Designing a helical minibinder against LSm5

A binder at this site has to cover greasy side chains while supplying partners for the backbone groups and charges it takes away from water. The target is LSm5, a U6 snRNA-associated Sm-like protein from a flowering plant, and the binder has 93 residues.

Target sequence: MSHNPSQLLPAELIDRCIGSKIWVIMKGDKELVGTLKGFDVYVNMVLEDVTEYEITAEGRRITKLDQILLNGNNIAILVPGGSPDPE

Starting binder: DKEEIKKAIKAILKIIKDIMKAAKKMLKKSKNKKSKEKIIELIRLFKKYMKVFKRVLKKLENDDDPNLDEIRLFLQLTIVFMKRNLDEFNDDQ

The two are predicted to dock like this:
Amino acid sequence: MSHNPSQLLPAELIDRCIGSKIWVIMKGDKELVGTLKGFDVYVNMVLEDVTEYEITAEGRRITKLDQILLNGNNIAILVPGGSPDPE
Amino acid sequence: DKEEIKKAIKAILKIIKDIMKAAKKMLKKSKNKKSKEKIIELIRLFKKYMKVFKRVLKKLENDDDPNLDEIRLFLQLTIVFMKRNLDEFNDDQ
Repeated sequence: MSHNPSQLLPAELIDRCIGSKIWVIMKGDKELVGTLKGFDVYVNMVLEDVTEYEITAEGRRITKLDQILLNGNNIAILVPGGSPDPE
Repeated sequence: DKEEIKKAIKAILKIIKDIMKAAKKMLKKSKNKKSKEKIIELIRLFKKYMKVFKRVLKKLENDDDPNLDEIRLFLQLTIVFMKRNLDEFNDDQ
């Protein structure tokens, strides 16, 4: 019996984020802001025009990426329209 | 409306706090290293939820014209992710 991902019902919610800038918070020390281009039933995601924020021992590291594939298992929070820095 | 969303966020924050309190109790009683590591991971994860919900609540209280549809979408998405992570934790225990 295969795992039935809880995200099947939420696909309509994530669909509303396609083409939009989202803030993705990972379970580890990484956060990303990028444009959501697509996702699958396991919530693996493709982001474009990505800014990656990583907390390291030397402080906060910021990296720019053209495109990234995120593993849905590592995603903790999706924040439509948000960013790591408060305004 | 805005007040309904505020009430929902505050209720979710209380649930997050209660989950973290229960997890901390489980950590003190745990004798298995693998179980302790998973409990610590759960606590760290829910600290992230707490931080984001507090930030959204503050933004909702302070902004003159907040994007309520966007905040509603955030709430709906986060409930789904929180349930998924709790289910994975419970399945592992």

Binder helix 2 lies against the target's strands, with Y49 hydrogen bonding to the backbone of target A76. On binder helix 3, L73, L77 and F81 cover a nonpolar patch that includes target L13, V43, L78 and P80, while E88 forms a salt bridge with target K27.

All structures here are computed, as is every judgment that an edit raises, lowers or preserves binding. Each design is compared with the parent sequence, meaning the best one so far, and edit positions always refer to the binder.

Design 1. Following L to I at position 45 and N to Y at position 85, the target is predicted to be bound better than by the parent sequence. On helix 2, residue 45 shifts its packing from target A76 to K27. On helix 3, Y85 rests against that same lysine, where the asparagine made a hydrogen bond. A lysine has a long hydrocarbon stem, and covering it may be worth more than the lost bond, though neither edit can be credited alone. Both carry forward.

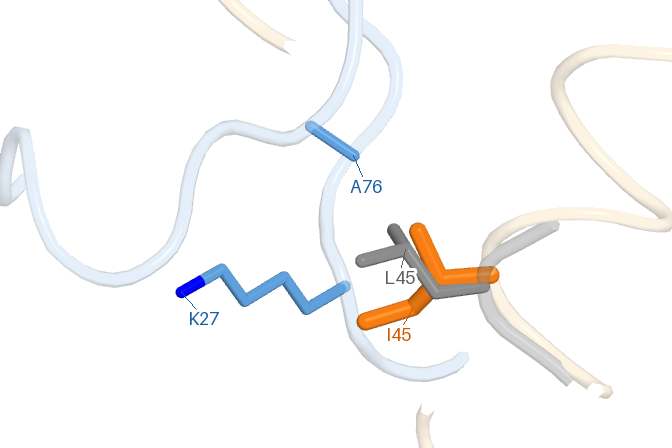
L to I at position 45 beside target K27 and A76, with the old side chain gray, the new one orange and the target's residues blue. The close-ups each come from a single predicted structure, whose polar contacts are dashed; only those that persist from model to model count as bonds in the text.

Design 2. The edits are F to L at position 74 and L to Y at position 77, and the predicted verdict is strongly detrimental. In the parent sequence, these helix 3 residues sit on nonpolar surface, F74 against target V79 and L77 against target L13, L78 and P80. The variant cannot be placed reliably, so its contacts are unknown. Plausibly the smaller leucine leaves a gap, or the tyrosine forces a bulky ring and a hydroxyl into a space suited to leucine. Both edits are dropped.

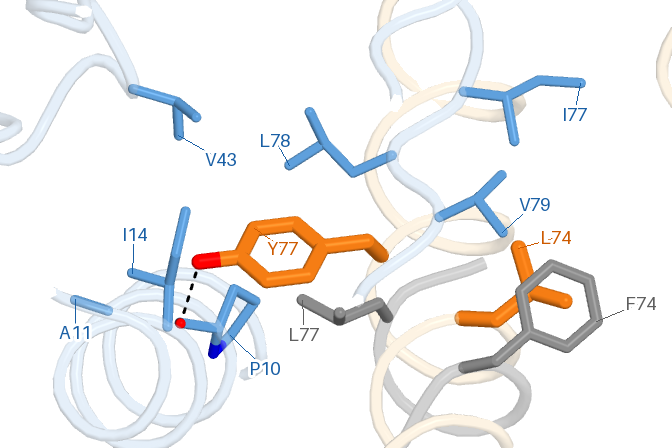
L to Y at position 77 and F to L at position 74, with target residues including I14, V43, L78 and V79.

Design 3. All told, the variant with I to E at position 45, R to Q at position 55 and F to I at position 81 is expected to bind far more weakly. No trustworthy arrangement of the complex emerges, but the old contacts show what is at stake. Binder I45 packs on target K27, R55 lies on target W23 and hydrogen bonds to the backbone of S83 and P84, and F81 covers target V43, I75, A76 and L78. The edits put a charge at a packing position, shorten a hydrogen-bond donor and remove a broad ring. Any of these could be responsible, and none is kept.

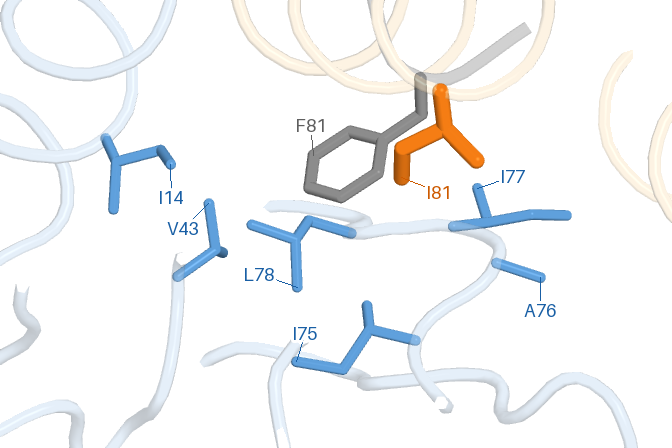
F to I at position 81, with the variant laid onto the earlier design's pose, near target V43, I75, A76 and L78.

Design 4. After T to S at position 78, the model has the target bound better than by the parent sequence. This helix 3 threonine only grazes target I77 and L78, and the serine grazes just I77. Elsewhere, binder R55 gains a hydrogen bond to the backbone of target D85, while F81 loses contact with target A76. Removing a methyl group may let the helix settle more comfortably, but the contacts offer no clear explanation. S78 joins the parent sequence.

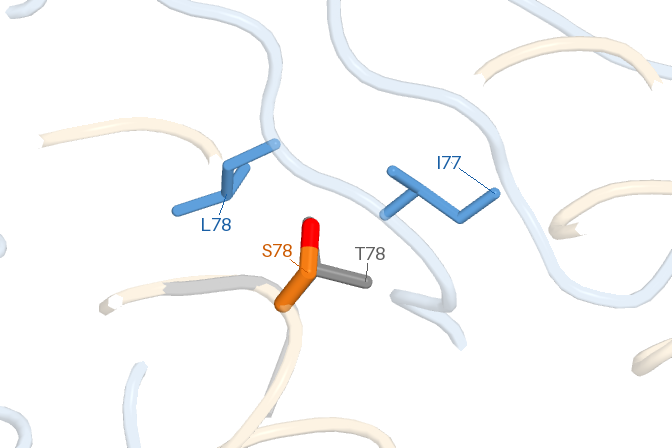
T to S at position 78, next to target I77 and L78.

Design 5. For V to Y at position 80, the computed verdict is inconsequential. The valine, on helix 3, packs on target P10, and the larger ring reaches L9 as well. However, binder R55 loses its bond to target D85, and binder R84 comes near the like charge of target K27. The extra packing may be offset, or simply worth little at this edge of the site. The valine stays.

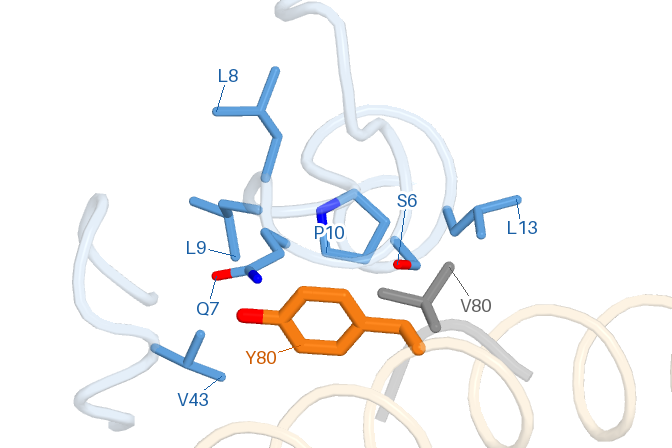
V to Y at position 80, with target residues including L8, L9, P10 and L13.

Design 6. Overall, the variant with V to Y at position 80 and D to N at position 87 is predicted to bind no differently. Binder Y80 now spreads from target P10 across L8 and L9, while residue 87 on helix 3 has no lasting contact in either form. Some packing is added elsewhere, but binder R55 loses backbone bonds to target P84 and D85. A longer set of contacts need not mean a better design, and neither edit is retained.

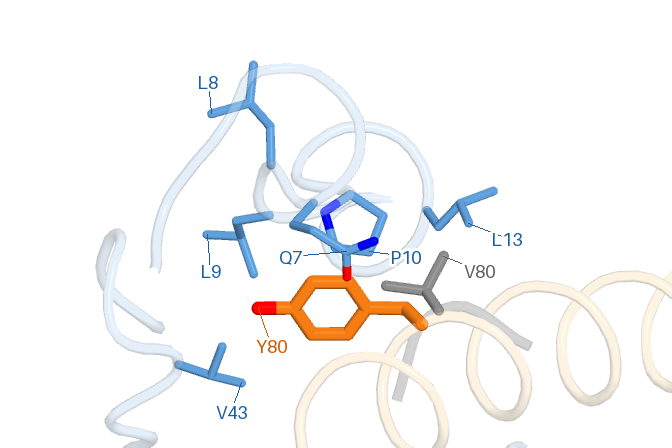
V to Y at position 80, shown with target Q7, L8, L9, P10, L13 and V43.

Design 7. Following R to H at position 55, L to K at position 77 and E to D at position 88, the target is expected to be bound far worse than by the parent sequence. The modelled placement is too uncertain to read new contacts from. Binder L77 had been nestled among target L13, I14, L78 and P80, where a lysine's charge would be costly to bury. The other edits shorten the side chains that reach target W23 and K27. Position 77 is a natural suspect, given design 2, but it changes in company both times. The parent sequence stands.

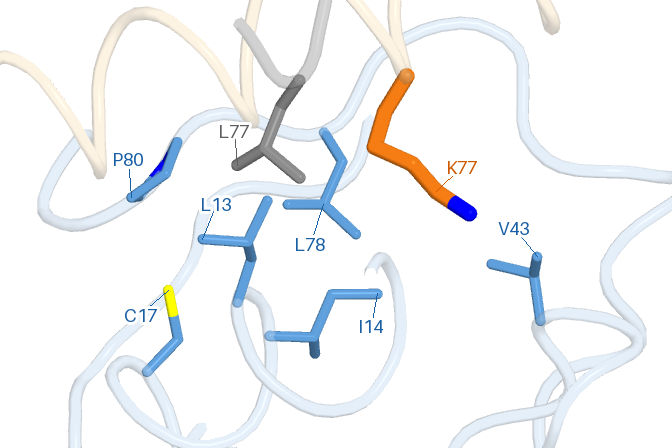
L to K at position 77, among target L13, I14, C17, V43, L78 and P80.

Design 8. The edit is L to M at position 13, and the predicted verdict is neutral. This is the binder's own L13, on helix 1, and neither it nor the methionine keeps contact with the target. Exchanging similar nonpolar side chains away from the interface probably disturbs little. The edit is not adopted.

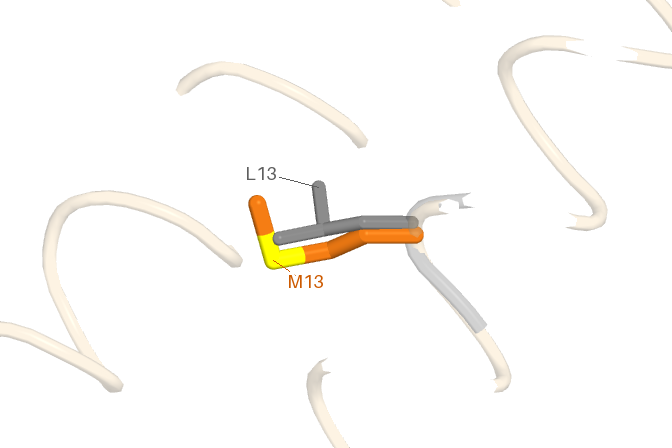
L to M at position 13, with no target residue close enough to be drawn.

Design 9. Taken together, E to M at position 41 and V to Y at position 80 leave computed binding about the same. Residue 41, on helix 2, merely brushes target K27 before and after, and Y80 packs on target P10 as the valine did. As in design 5, binder R84 approaches target K27 and R55 loses its bond to target D85. Neither new side chain finds a new partner, and both are set aside.

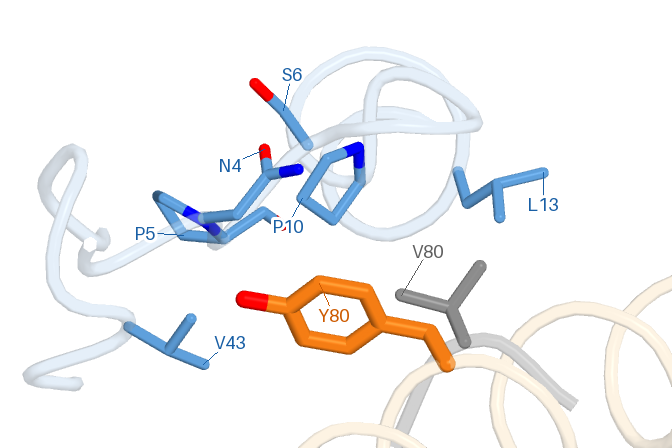
V to Y at position 80, with target residues including P5, S6, P10 and L13.

Design 10. With E to M at position 41, Y to L at position 85 and D to N at position 87, the target is predicted to be bound better than by the parent sequence. Binder M41 now packs on target K27, while L85 only skims K27 and A76, and N87 still has no steady partner. Along helix 2, I45 picks up target A76, and K48 trades a backbone bond to target G28 for packing on I25 and a salt bridge with E31. Binder R55 loses its bond to target D85.

M41 and N87 each appeared earlier, alongside Y80, without a gain. Perhaps the smaller residue at 85 makes room for helix 2 around the lysine, but no variant isolates that edit. All three carry forward.

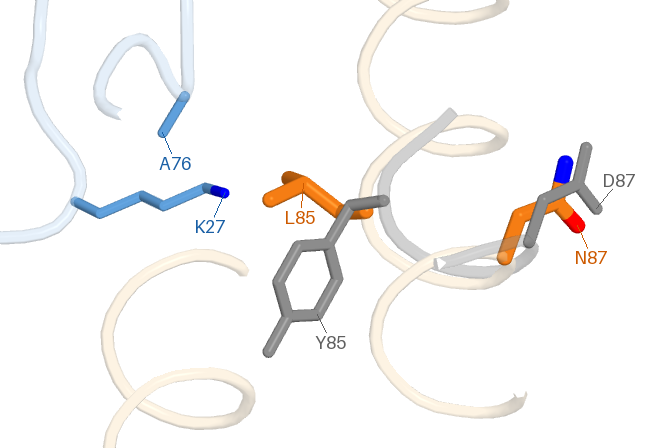
Y to L at position 85 and D to N at position 87, with target K27 and A76.

Design 11. For I to V at position 79 and V to Y at position 80, the modelled verdict is no real change. Residue 79, on helix 3, stays clear of the target. In this parent sequence V80 already touches target L8 and P10, whereas the tyrosine keeps only P10. Binder Q76 loses a hydrogen bond to target R16, and binder R84 again nears target K27, apparently at little cost. Neither edit is kept.

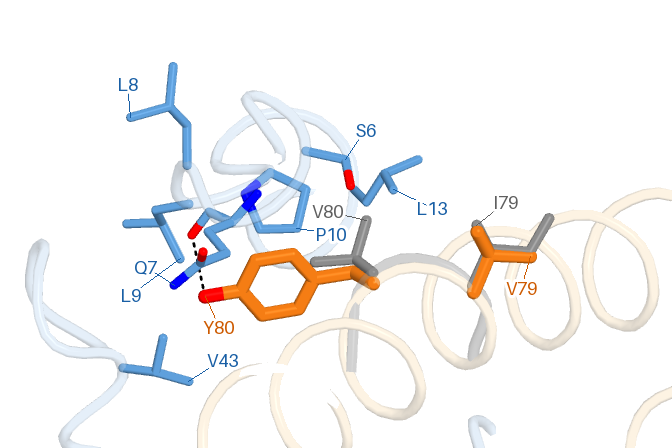
V to Y at position 80 and I to V at position 79, with target residues including L8, L9, P10 and L13.

Design 12. All told, the variant with K to P at position 33 and V to Y at position 80 is expected to bind much as before. Residue 33 makes no steady target contact and lies near the start of helix 2, where proline is generally easier to accommodate than mid-helix. Y80 adds target L9 to the valine's L8 and P10, with the same shifts at binder Q76 and R84 as in design 11. The parent sequence is unchanged.

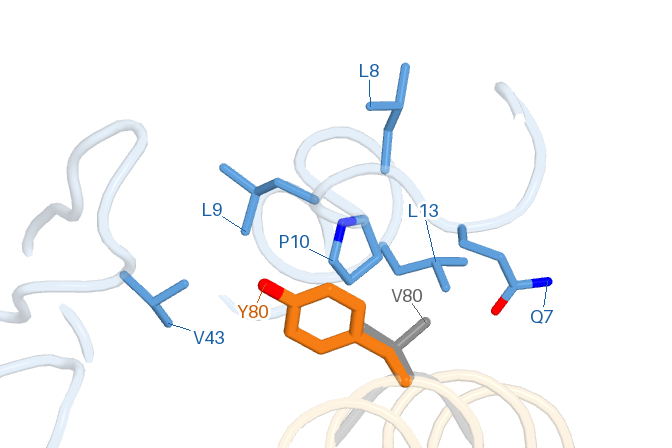
V to Y at position 80, alongside target Q7, L8, L9, P10, L13 and V43.

Design 13. Following I to A at position 16, I to V at position 79 and V to Y at position 80, the target is predicted to be bound about as well as by the parent sequence. Residue 16, on helix 1, and residue 79 remain off the interface. Y80 holds target P10 but lets go of L8, and binder I45 slips off target K27. The ring's shifting partners across designs suggest that the target's N-terminal stretch offers it no defined pocket. None of the edits is kept.

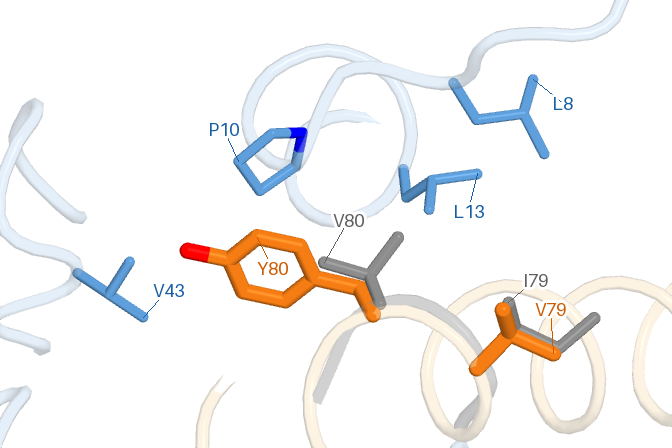
V to Y at position 80 and I to V at position 79, near target L8, P10, L13 and V43.

Design 14. The edit is A to T at position 22, and the computed verdict is inconsequential. Neither side chain at this helix 1 position engages the target. Binder V80 and F81 gain contact with target L9, and binder D91 with target H3, which may reflect a mobile target terminus more than the distant edit. The alanine stays.

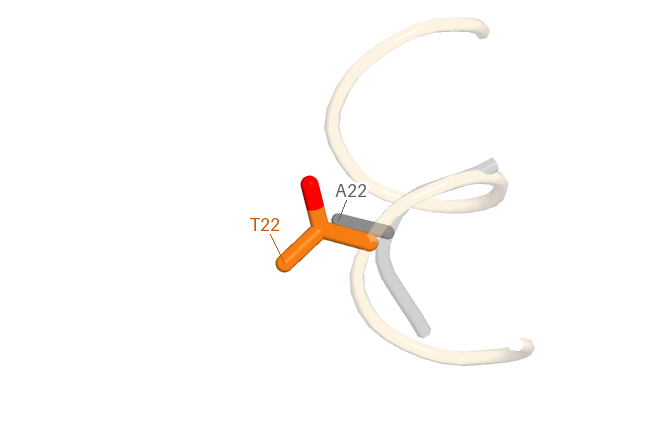
A to T at position 22, with no target residue near enough to appear.

Design 15. On balance, the variant with R to S at position 72 is predicted to bind no differently. Although it is on helix 3, residue 72 has no lasting target contact before or after. The hydrogen bond from binder Q76 to target R16 disappears, again without evident penalty, so it is probably a minor contributor. The arginine is retained.

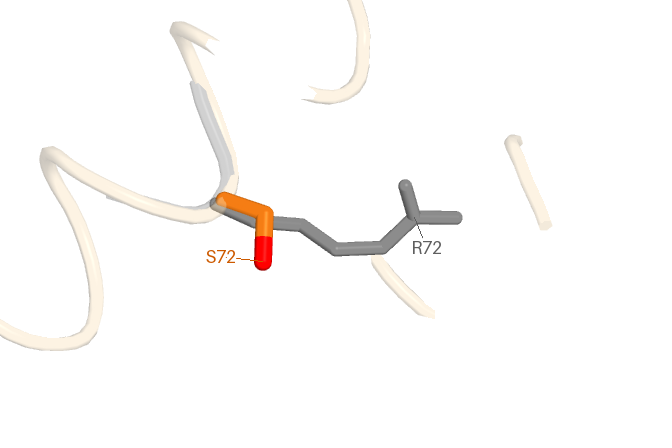
R to S at position 72, with no target residue within drawing range.

Design 16. After K to G at position 83 and E to D at position 88, the target is expected to be bound worse than by the parent sequence. Binder E88 forms a salt bridge with target K27 that the shorter aspartate does not maintain. Residue 83 has no steady target contact, but glycine tends to loosen a helix, and this one sits between F81 and R84. Binder K48 also gives up target E31 and I77, returning to the G28 backbone. Lost reach, a weaker helix or both could explain the decline, and both edits are dropped.

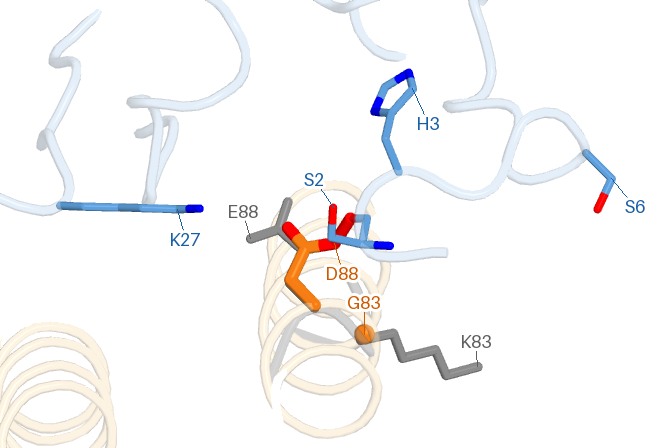
E to D at position 88 and K to G at position 83, with target S2, H3, S6 and K27.

The best overall is design 10, which is predicted to bind far better than the start. It differs from the starting binder at M41, I45, S78, L85 and N87, and its interface is modelled with confidence.

Final binder: DKEEIKKAIKAILKIIKDIMKAAKKMLKKSKNKKSKEKIIMLIRIFKKYMKVFKRVLKKLENDDDPNLDEIRLFLQLSIVFMKRLLNEFNDDQ

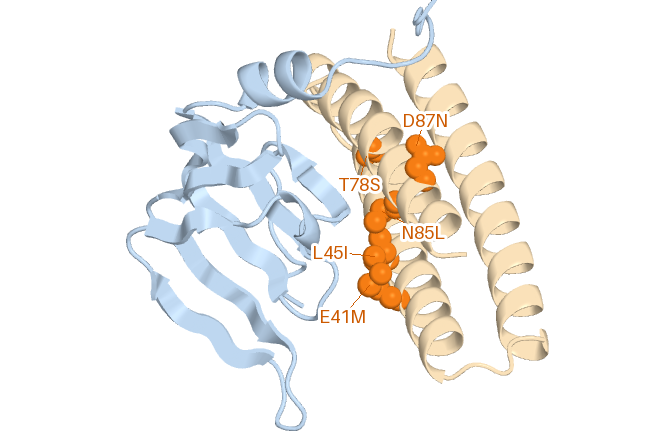
The whole final complex, with the target pale blue, the binder pale orange and the side chains that differ from the start as orange spheres.

For this target, the predictions favor a nonpolar face on binder helix 3: leucines at 73 and 77 over target L13 and P80, F74 against target V79, and F81 over target V43, I75 and L78. Serine is preferred to threonine at 78, and valine is enough at 80. Around target K27, they favor nonpolar packing from binder M41 and I45, with leucine nearby at 85 and a glutamate at 88 long enough to reach the charge.

Polar groups complete the modelled interface. Binder Y49 bonds to the backbone of target A76, R84 to that of G72 and I75, and R55 to that of S83 while lying on W23. Binder R44 and K48 pair with target D29 and E31.

The predictions argue against charge or extra bulk at 77, charge at 45, smaller side chains at 55, 74, 81 and 88, and glycine at 83, although each of these warnings comes from edits made in combination. A tyrosine at 80 and the helix 1 edits tried here bring no predicted gain.